# Substitutions in a nanobody against a Roseofilum peptidase C39-like protein

The nanobody covers a patch of helices and adjoining loops, rich in polar and charged side chains, on a peptidase C39-like domain-containing protein from Roseofilum.

Target sequence: MIFKKKKTEDDNAVRDINPQTLNNESGWQSLSPALIHQAQQLPAQKESWSCGPNSAYRALCLNGQHTSAKGLQSFIENCPVSLGGHDSTKIGPTPSKLAKYIDNYTSSSVNECSCVKWNSFWPAIQGNLGKHPSLVLVQFSTFKLHYVNVVGYNSHSKEVAILDTNNSLEAWTIEQFRHLTAISAKYLSKNYYAIHLT

Starting nanobody: QVQLVESGGGLVQPGGSLRLSCVASGFTFSDGDMNWFRQAPGKEREFVAGVDLSEGITYYADSVKGRFTVSRDDAKNTVYLQMNSLKPEDTGVYYCKRRDDSTKRSLWGQGTQVTVSS

In silico complex, binder last:
Amino acid sequence: MIFKKKKTEDDNAVRDINPQTLNNESGWQSLSPALIHQAQQLPAQKESWSCGPNSAYRALCLNGQHTSAKGLQSFIENCPVSLGGHDSTKIGPTPSKLAKYIDNYTSSSVNECSCVKWNSFWPAIQGNLGKHPSLVLVQFSTFKLHYVNVVGYNSHSKEVAILDTNNSLEAWTIEQFRHLTAISAKYLSKNYYAIHLT
Amino acid sequence: QVQLVESGGGLVQPGGSLRLSCVASGFTFSDGDMNWFRQAPGKEREFVAGVDLSEGITYYADSVKGRFTVSRDDAKNTVYLQMNSLKPEDTGVYYCKRRDDSTKRSLWGQGTQVTVSS
């Protein structure tokens, strides 16, 4: 079951875009449009627990590494999981386990950022723009956490380009991005979390 | 103090086989993953195969699945990469890698050259 993105009351906070719109002439600093398109060709997320490995494998693609539908399937199958509740429902990996798992598949540095303040969180993401992907934790509702990839930023329109595990590519206003990346204290001891490849 | 040392590389014809070894010293062998990467000239290092030593799960890049096999000898603190049905595109320097969970840093071996050519 794929998580639905929570939208704010502002109907303009999120809009669909495609990789061809992510160019310098329109004010975008982004990862390669060809790599973004390639990541969109991977099978969409099917299981509700699997947003971590689905986002992580797309990050490997965005980082220029070889990927495939069979590779994604194996990556999901081998991903560490927990069994939760009385019915042994699968629970995705903790953020640190996901970072360790990504590290097994790349020679890039895999760095976790757990930040209290927005002004520490956002500049770290900005430093990666146009070079390497940043995987960010978002909270769509009180009980639903999700991972997405930041693939670009437009300093003129103040919009963040987001690649999701359903292969949607969207522009979020920076206010919407900040809203969704602020994680409830019951899930994190700090307010923001990202995994950066560098 | 903490080291990974690869060996077993060489020149081999297409269709041939090699077995690489990665000997680990200076840390607890079975607590993490050991990974194989390779680097062809002018290219970035790419993932080849790995093993989660605590769970015993092996995993492979699509390009080598079915041809390469990871195995281990815990008494020797060694991970092996058995490479069968070698192709020219398998040519490169092969590295083993391990993430140190306490520091979050990757430890790399020096590499061993594998050349597949007629």
């Amino acid at each position: 079951m794929i998580f639905k993105k929570k939208k704010t009351e502002d109907d303009n906070a999120v809009r669909d875009i495609n990789p061809q719109t992510l160019n310098n002439e329109s004010g975008w600093q982004s990862l390669s449009p060809a790599l973004i398109h390639q990541a969109q060709q991977l099978p969409a997320q099917k299981e509700s627990w699997s947003c971590g490995p689905n986002s992580a494998y797309r990050a490997l693609c965005l980082n220029g590494q070889h990927t495939s539908a069979k590779g994604l399937q194996s990556f999901i199958e081998n991903c560490p999981v927990s069994l939760g509740g009385h019915d042994s429902t699968k629970i995705g990996p903790t953020p640190s386990k996901l970072a360790k798992y990504i590290d097994n598949y790349t020679s890039s540095s895999v760095n976790e950022c757990s930040c209290v303040k927005w002004n520490s969180f956002w500049p770290a993401i900005q430093g990666n723009l146009g070079k390497h992907p940043s995987l960010v934790l978002v909270q769509f509702s009180t009980f639903k956490l999700h991972y997405v990839n930041v693939v670009g930023y437009n300093s003129h329109s103040k919009e963040v380009a987001i690649l999701d595990t359903n292969n949607s590519l969207e522009a979020w206003t920076i206010e919407q991005f900040r809203h969704l990346t602020a994680i409830s204290a019951k899930y994190l001891s700090k307010n923001y979390y990202a995994i950066h490849l560098t | 103090q903490v080291q990974l040392v690869e060996s077993g590389g060489g020149l081999v014809q297409p269709g041939g086989s090699l077995r690489l070894s990665c000997v680990a010293s200076g840390f607890t062998f079975s607590d993490g993953d050991m990974n194989w990467f390779r680097q062809a000239p002018g290219k970035e290092r790419e993932f080849v195969a790995g093993v989660d030593l605590s769970e015993g799960i092996t995993y492979y890049a699509d390009s080598v699945k079915g041809r390469f096999t990871v195995s281990r000898d815990d008494a020797k603190n060694t991970v092996y990469l058995q490479m069968n049905s070698l192709k020219p595109e398998d040519t490169g320097v092969y590295y083993c890698k391990r993430r140190d969970d306490s520091t979050k840093r990757s430890l790399w071996g020096q590499g061993t050259q594998v050349t597949v050519s007629s």

All structures and binding effects here are computed, not measured. Numbering is sequential along each chain and follows no antibody scheme. Each substitution is made in the reference, the best nanobody so far.

## Arginine 99 to lysine

Problem: Which way does affinity move with this CDR3 substitution?

Solution: Sharply downward, by prediction. Binder Arg99 lies against target Lys100 and forms a salt bridge with target Asp103. Lysine yields no reliable binding pose, suggesting that positive charge alone is insufficient.

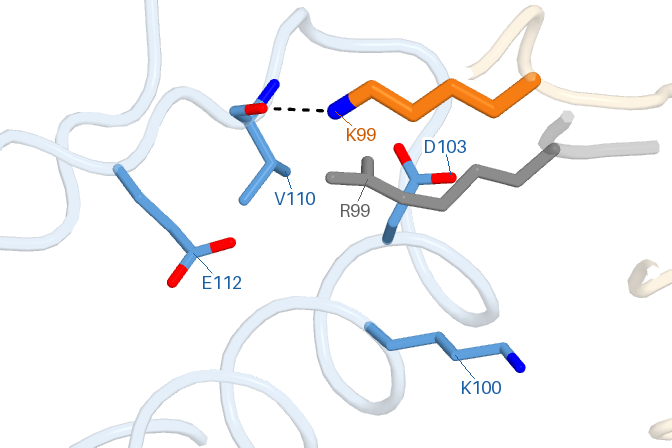
Arginine 99 (gray) to lysine (orange), with target Lys100, Asp103, Val110 and Glu112 (blue). In every panel, a dashed line is a polar contact in that particular model; only those that persist from model to model count as bonds in the text.

## Arginine 99 to isoleucine

Problem: Is isoleucine here an improvement or a regression?

Solution: A large predicted regression, with no dependable pose. Short, branched isoleucine probably cannot match arginine's reach across target Lys100 and Asp103.

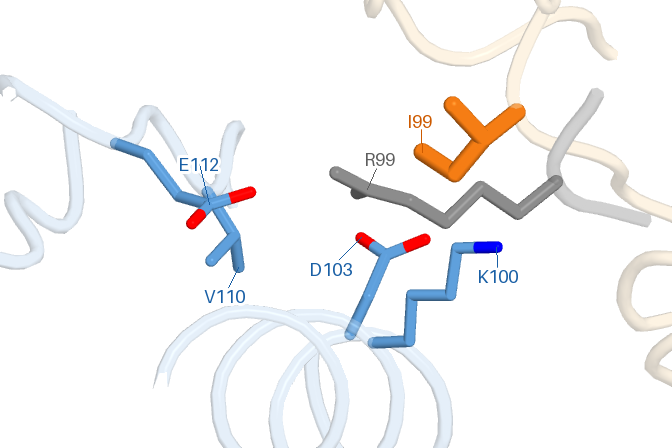
Arginine 99 to isoleucine, with target Lys100 and Asp103.

## Aspartate 33 to arginine

Problem: Does this CDR1 substitution reduce affinity?

Solution: Yes, predicted affinity falls steeply. Binder Asp33 hydrogen-bonds to target Asn104, whereas the variant cannot be placed confidently. Arginine may be too long for that bond, and unwelcome near target Lys100.

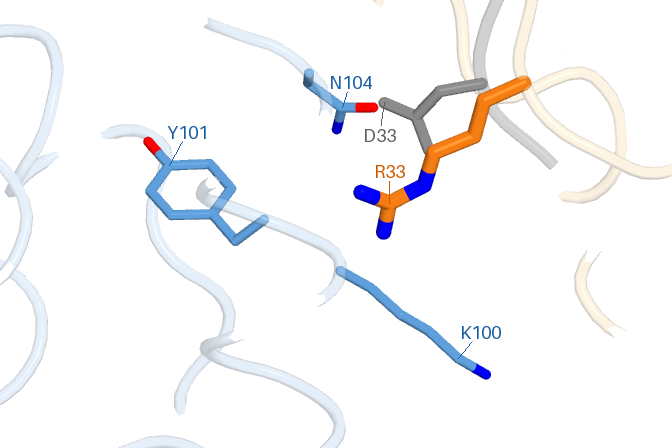
Aspartate 33 to arginine, with target Lys100, Tyr101 and Asn104.

## Aspartate 33 to valine

Problem: Does valine here enhance affinity?

Solution: No, computed affinity is greatly diminished, and the pose is uncertain. Valine is compact but its side chain cannot hydrogen-bond to target Asn104, so polarity probably matters.

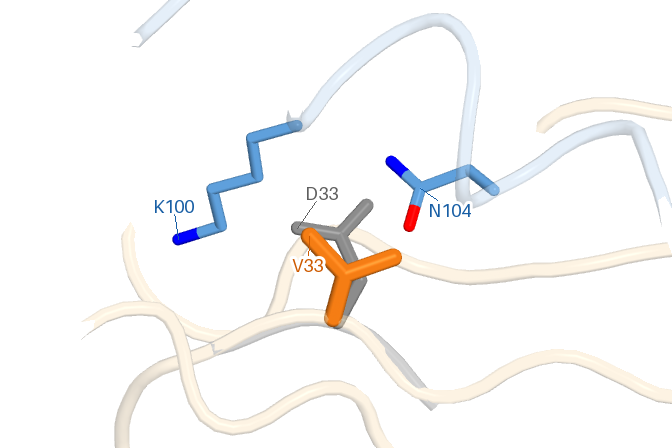
Aspartate 33 to valine, overlaid on the reference pose, with target Lys100 and Asn104.

## Asparagine 35 to glutamine, aspartate 101 to tyrosine

Problem: Where does this pair take affinity?

Solution: Far downward in the prediction, with no convincing pose. In the reference, CDR1 Asn35 touches target Asn104, and CDR3 Asp101 forms a salt bridge with target Lys100. Added bulk or lost charge could be responsible.

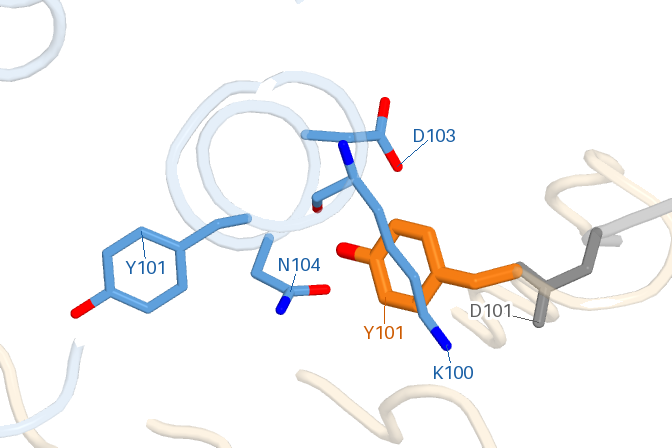
Aspartate 101 to tyrosine, overlaid on the reference pose, with target Lys100 and Asn104.

## Serine 54 to arginine

Problem: Does this CDR2 substitution improve binding or set it back?

Solution: It improves predicted binding, and the design becomes the reference. Neither side chain touches the target consistently, so contacts do not explain the gain.

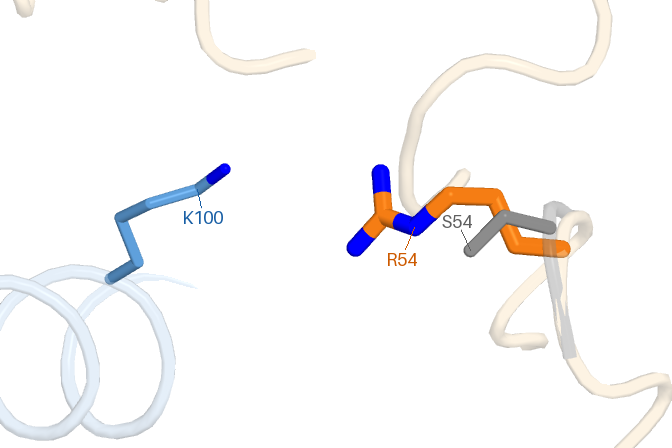
Serine 54 to arginine, with target Lys100.

## Serine 30 to arginine, glutamate 55 to arginine

Problem: Do these substitutions lower affinity?

Solution: No, predicted affinity rises greatly, and both join Arg54 in the reference. Position 30, in CDR1, has no lasting contact before or after. In CDR2, Glu55 has none either, but Arg55 hydrogen-bonds to the backbone of target Asn78 and rests on target Pro80. Meanwhile, binder Lys65 loses its hydrogen bond to target Ser74. The new contacts plausibly contribute, though this design cannot separate the substitutions.

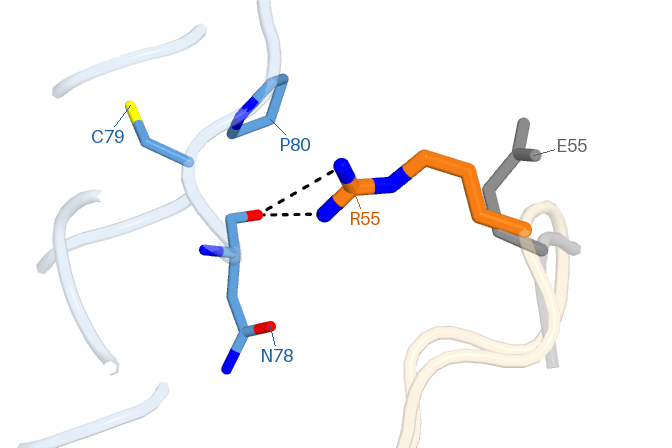
Glutamate 55 to arginine, with target Asn78, Cys79 and Pro80.

## Arginine 55 to tyrosine, isoleucine 57 to glycine

Problem: Does this CDR2 pair enhance affinity over the reference?

Solution: No, modelled affinity is much diminished. Tyr55 loses arginine's hold on target Asn78 and Pro80, and Gly57 lacks the side chain that Ile57 lays against target Asn78. Either loss could matter.

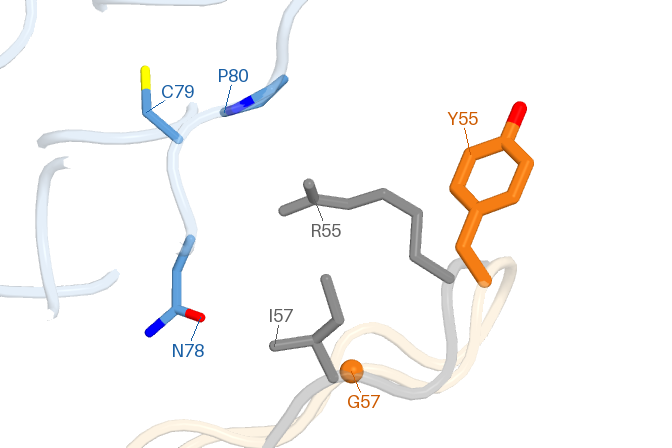
Arginine 55 to tyrosine and isoleucine 57 to glycine, with target Asn78 and Pro80.

## Tyrosine 59 to tryptophan, aspartate 101 to leucine

Problem: In which direction does this pair move affinity?

Solution: Predicted affinity stays about level, and the reference stands. In CDR2, Trp59 keeps tyrosine's contacts with target Asn104 and Tyr105 and also reaches target Asn78. Binder Leu101 touches target Lys100 without aspartate's salt bridge. Binder Asp33 now pairs with that lysine, while binder Asn35 and the Arg45 backbone gain hydrogen bonds to target Asn104 and Ser107, respectively. Gains and losses may cancel.

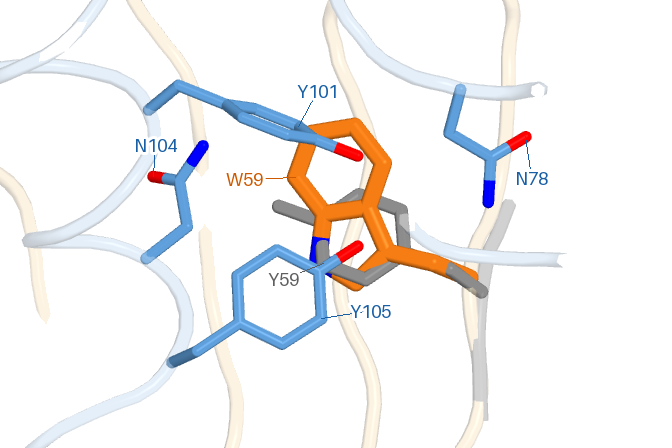
Tyrosine 59 to tryptophan, with target Asn78, Asn104 and Tyr105.

## Arginine 30 to glycine, arginine 99 to tryptophan

Problem: Is this design an improvement or a regression?

Solution: Neither; predicted binding is on par, and the pair is not kept. Position 30 still has no stable contact. Binder Trp99 loses the salt bridge but still covers target Lys100 and Asp103, and the binder's Arg45 backbone gains a hydrogen bond to target Ser107. A broad ring may stand in for arginine's flat guanidinium group.

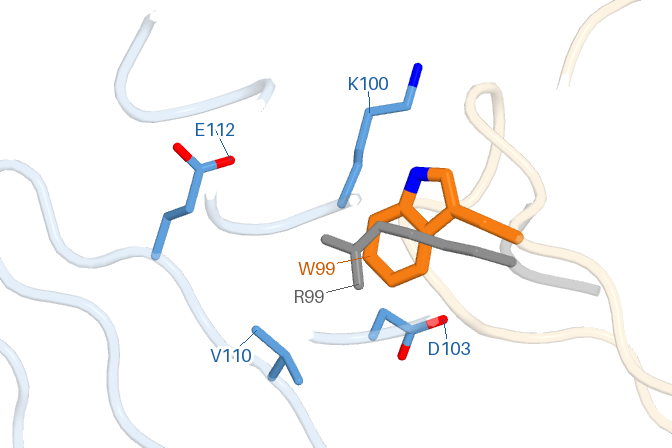
Arginine 99 to tryptophan, with target Lys100 and Asp103.

## Arginine 99 to serine

Problem: Does serine here weaken binding?

Solution: Yes, predicted binding is far weaker, with no trustworthy pose. Serine seems too small to cover target Lys100 and Asp103 as arginine does.

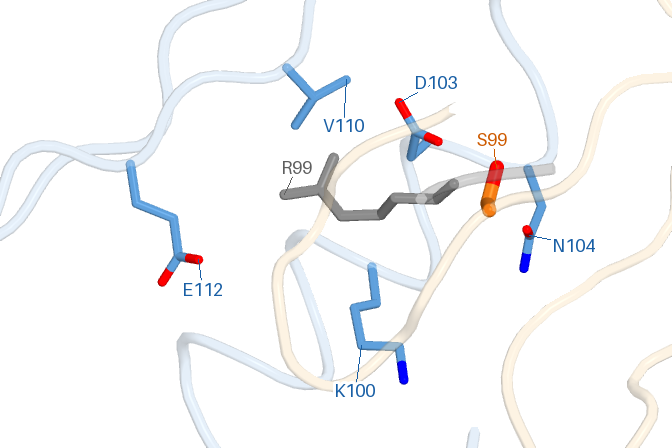
Arginine 99 to serine, overlaid on the reference pose, with target Lys100 and Asp103.

## Arginine 55 to leucine

Problem: Is affinity enhanced with leucine at this CDR2 position?

Solution: No, it is expected to drop sharply. Leucine's side chain cannot hydrogen-bond to the backbone of target Asn78, and contact with target Pro80 also disappears. New contacts from binder Asp62 to target Lys70 and Gly71 apparently cannot compensate.

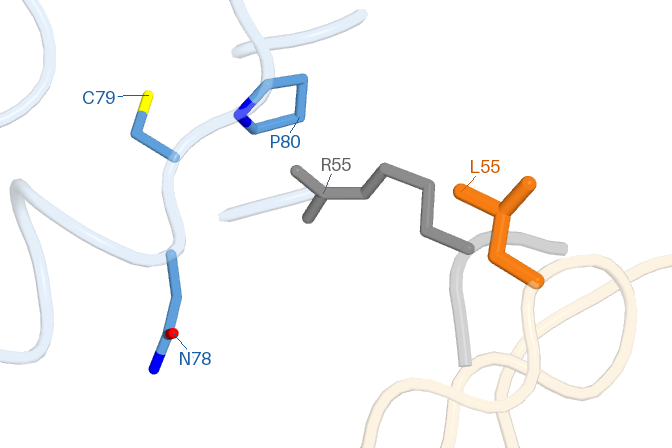
Arginine 55 to leucine, with target Asn78 and Pro80.

## Aspartate 31 to glutamate, arginine 99 to leucine

Problem: Which way does affinity shift with this pair?

Solution: Steeply downward, as computed, leaving the pose unresolved. CDR1 Asp31 has no persistent contact, so losing binder Arg99's fit against target Lys100 and Asp103 is the likelier cause, though unproven.

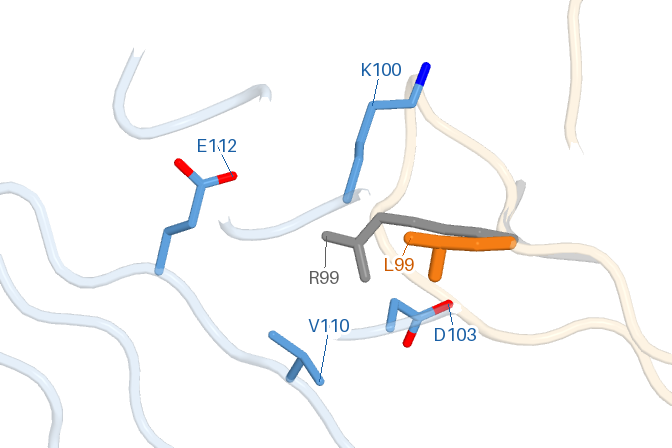
Arginine 99 to leucine, overlaid on the reference pose, with target Lys100 and Asp103.

## Aspartate 33 to lysine, lysine 104 to valine

Problem: Is this pair a step forward or back?

Solution: A large step back in predicted binding, without a reliable pose. Binder Asp33 hydrogen-bonds to target Asn104, and CDR3 Lys104 forms a salt bridge with target Glu112. Disrupting either could explain the decline.

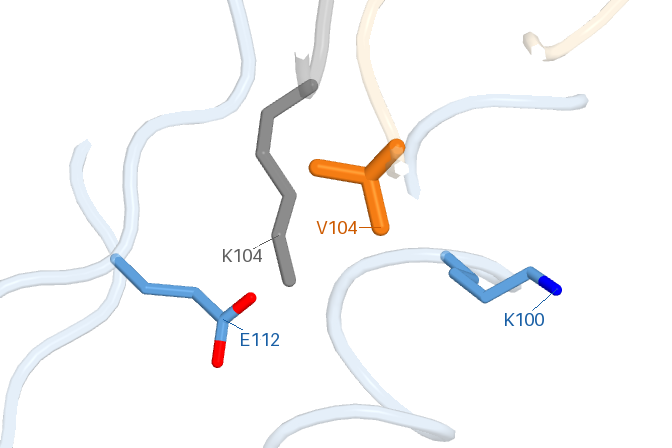
Lysine 104 to valine, overlaid on the reference pose, with target Lys100 and Glu112.

## Tyrosine 59 to glycine

Problem: Does glycine here reduce affinity?

Solution: Yes, modelled affinity decreases greatly, and placement becomes uncertain. Glycine removes the ring that lies against target Asn104 and Tyr105, and may also loosen the binder's backbone.

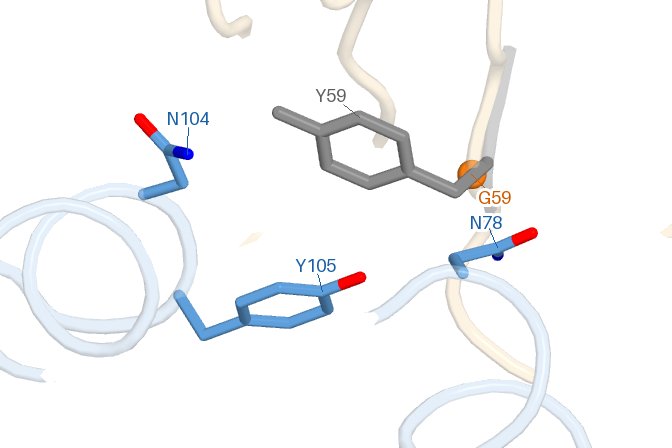
Tyrosine 59 to glycine, overlaid on the reference pose, with target Asn104 and Tyr105.

## Arginine 55 to asparagine

Problem: Does asparagine here raise affinity above the reference?

Solution: No, predicted affinity is far lower. The contacts with target Asn78 and Pro80 vanish. Asparagine can donate hydrogen bonds but is probably too short to reach.

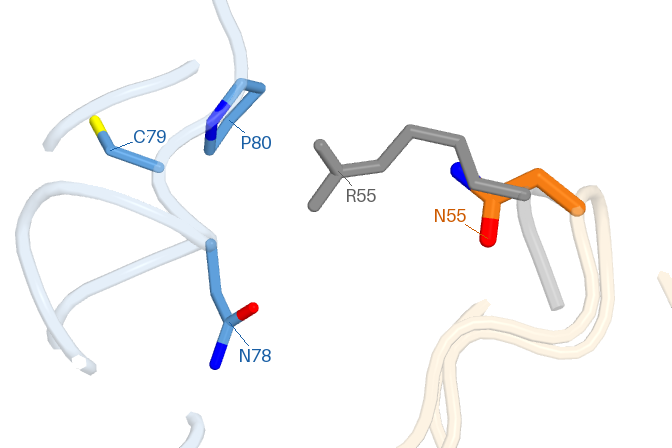
Arginine 55 to asparagine, with target Asn78 and Pro80.

## The best design

The best design carries serine 30 to arginine, serine 54 to arginine and glutamate 55 to arginine. It is predicted to bind far better than the starting nanobody, with a confidently modelled interface.

Final sequence: QVQLVESGGGLVQPGGSLRLSCVASGFTFRDGDMNWFRQAPGKEREFVAGVDLRRGITYYADSVKGRFTVSRDDAKNTVYLQMNSLKPEDTGVYYCKRRDDSTKRSLWGQGTQVTVSS

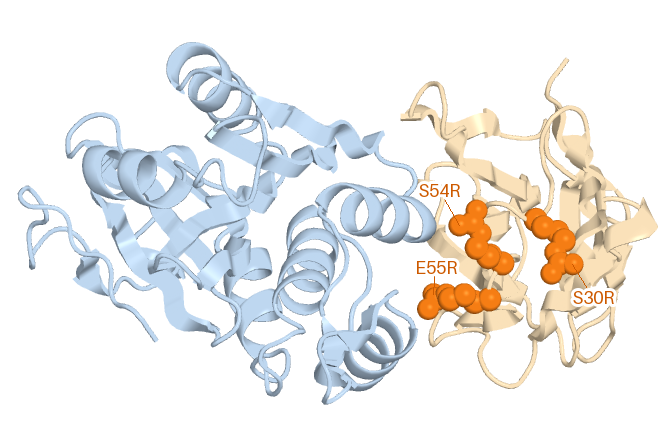
The final complex, with the target pale blue, the binder pale orange and the substituted side chains as orange spheres.

## What this target wants

The predictions favor arginine at binder position 55, where it reaches target Pro80 and the backbone of target Asn78. Position 99 appears to need a large side chain with a flat end over target Lys100 and Asp103: arginine, or possibly tryptophan. They also favor an aromatic ring at 59 against target Asn104 and Tyr105, and aspartate at 33 to hydrogen-bond to target Asn104.

Binder Arg54 helps without an evident contact, while Arg30's contribution is unresolved, and the salt bridge from binder Asp101 seems replaceable in at least one combination. Binder Phe37, Phe47, Lys97 and Trp108 cover the target stretch from Asp103 to Ser107, but no substitution tests them.

The predictions argue against leucine or asparagine at 55; lysine or small or branched side chains at 99; positive charge or valine at 33; and removing the ring at 59.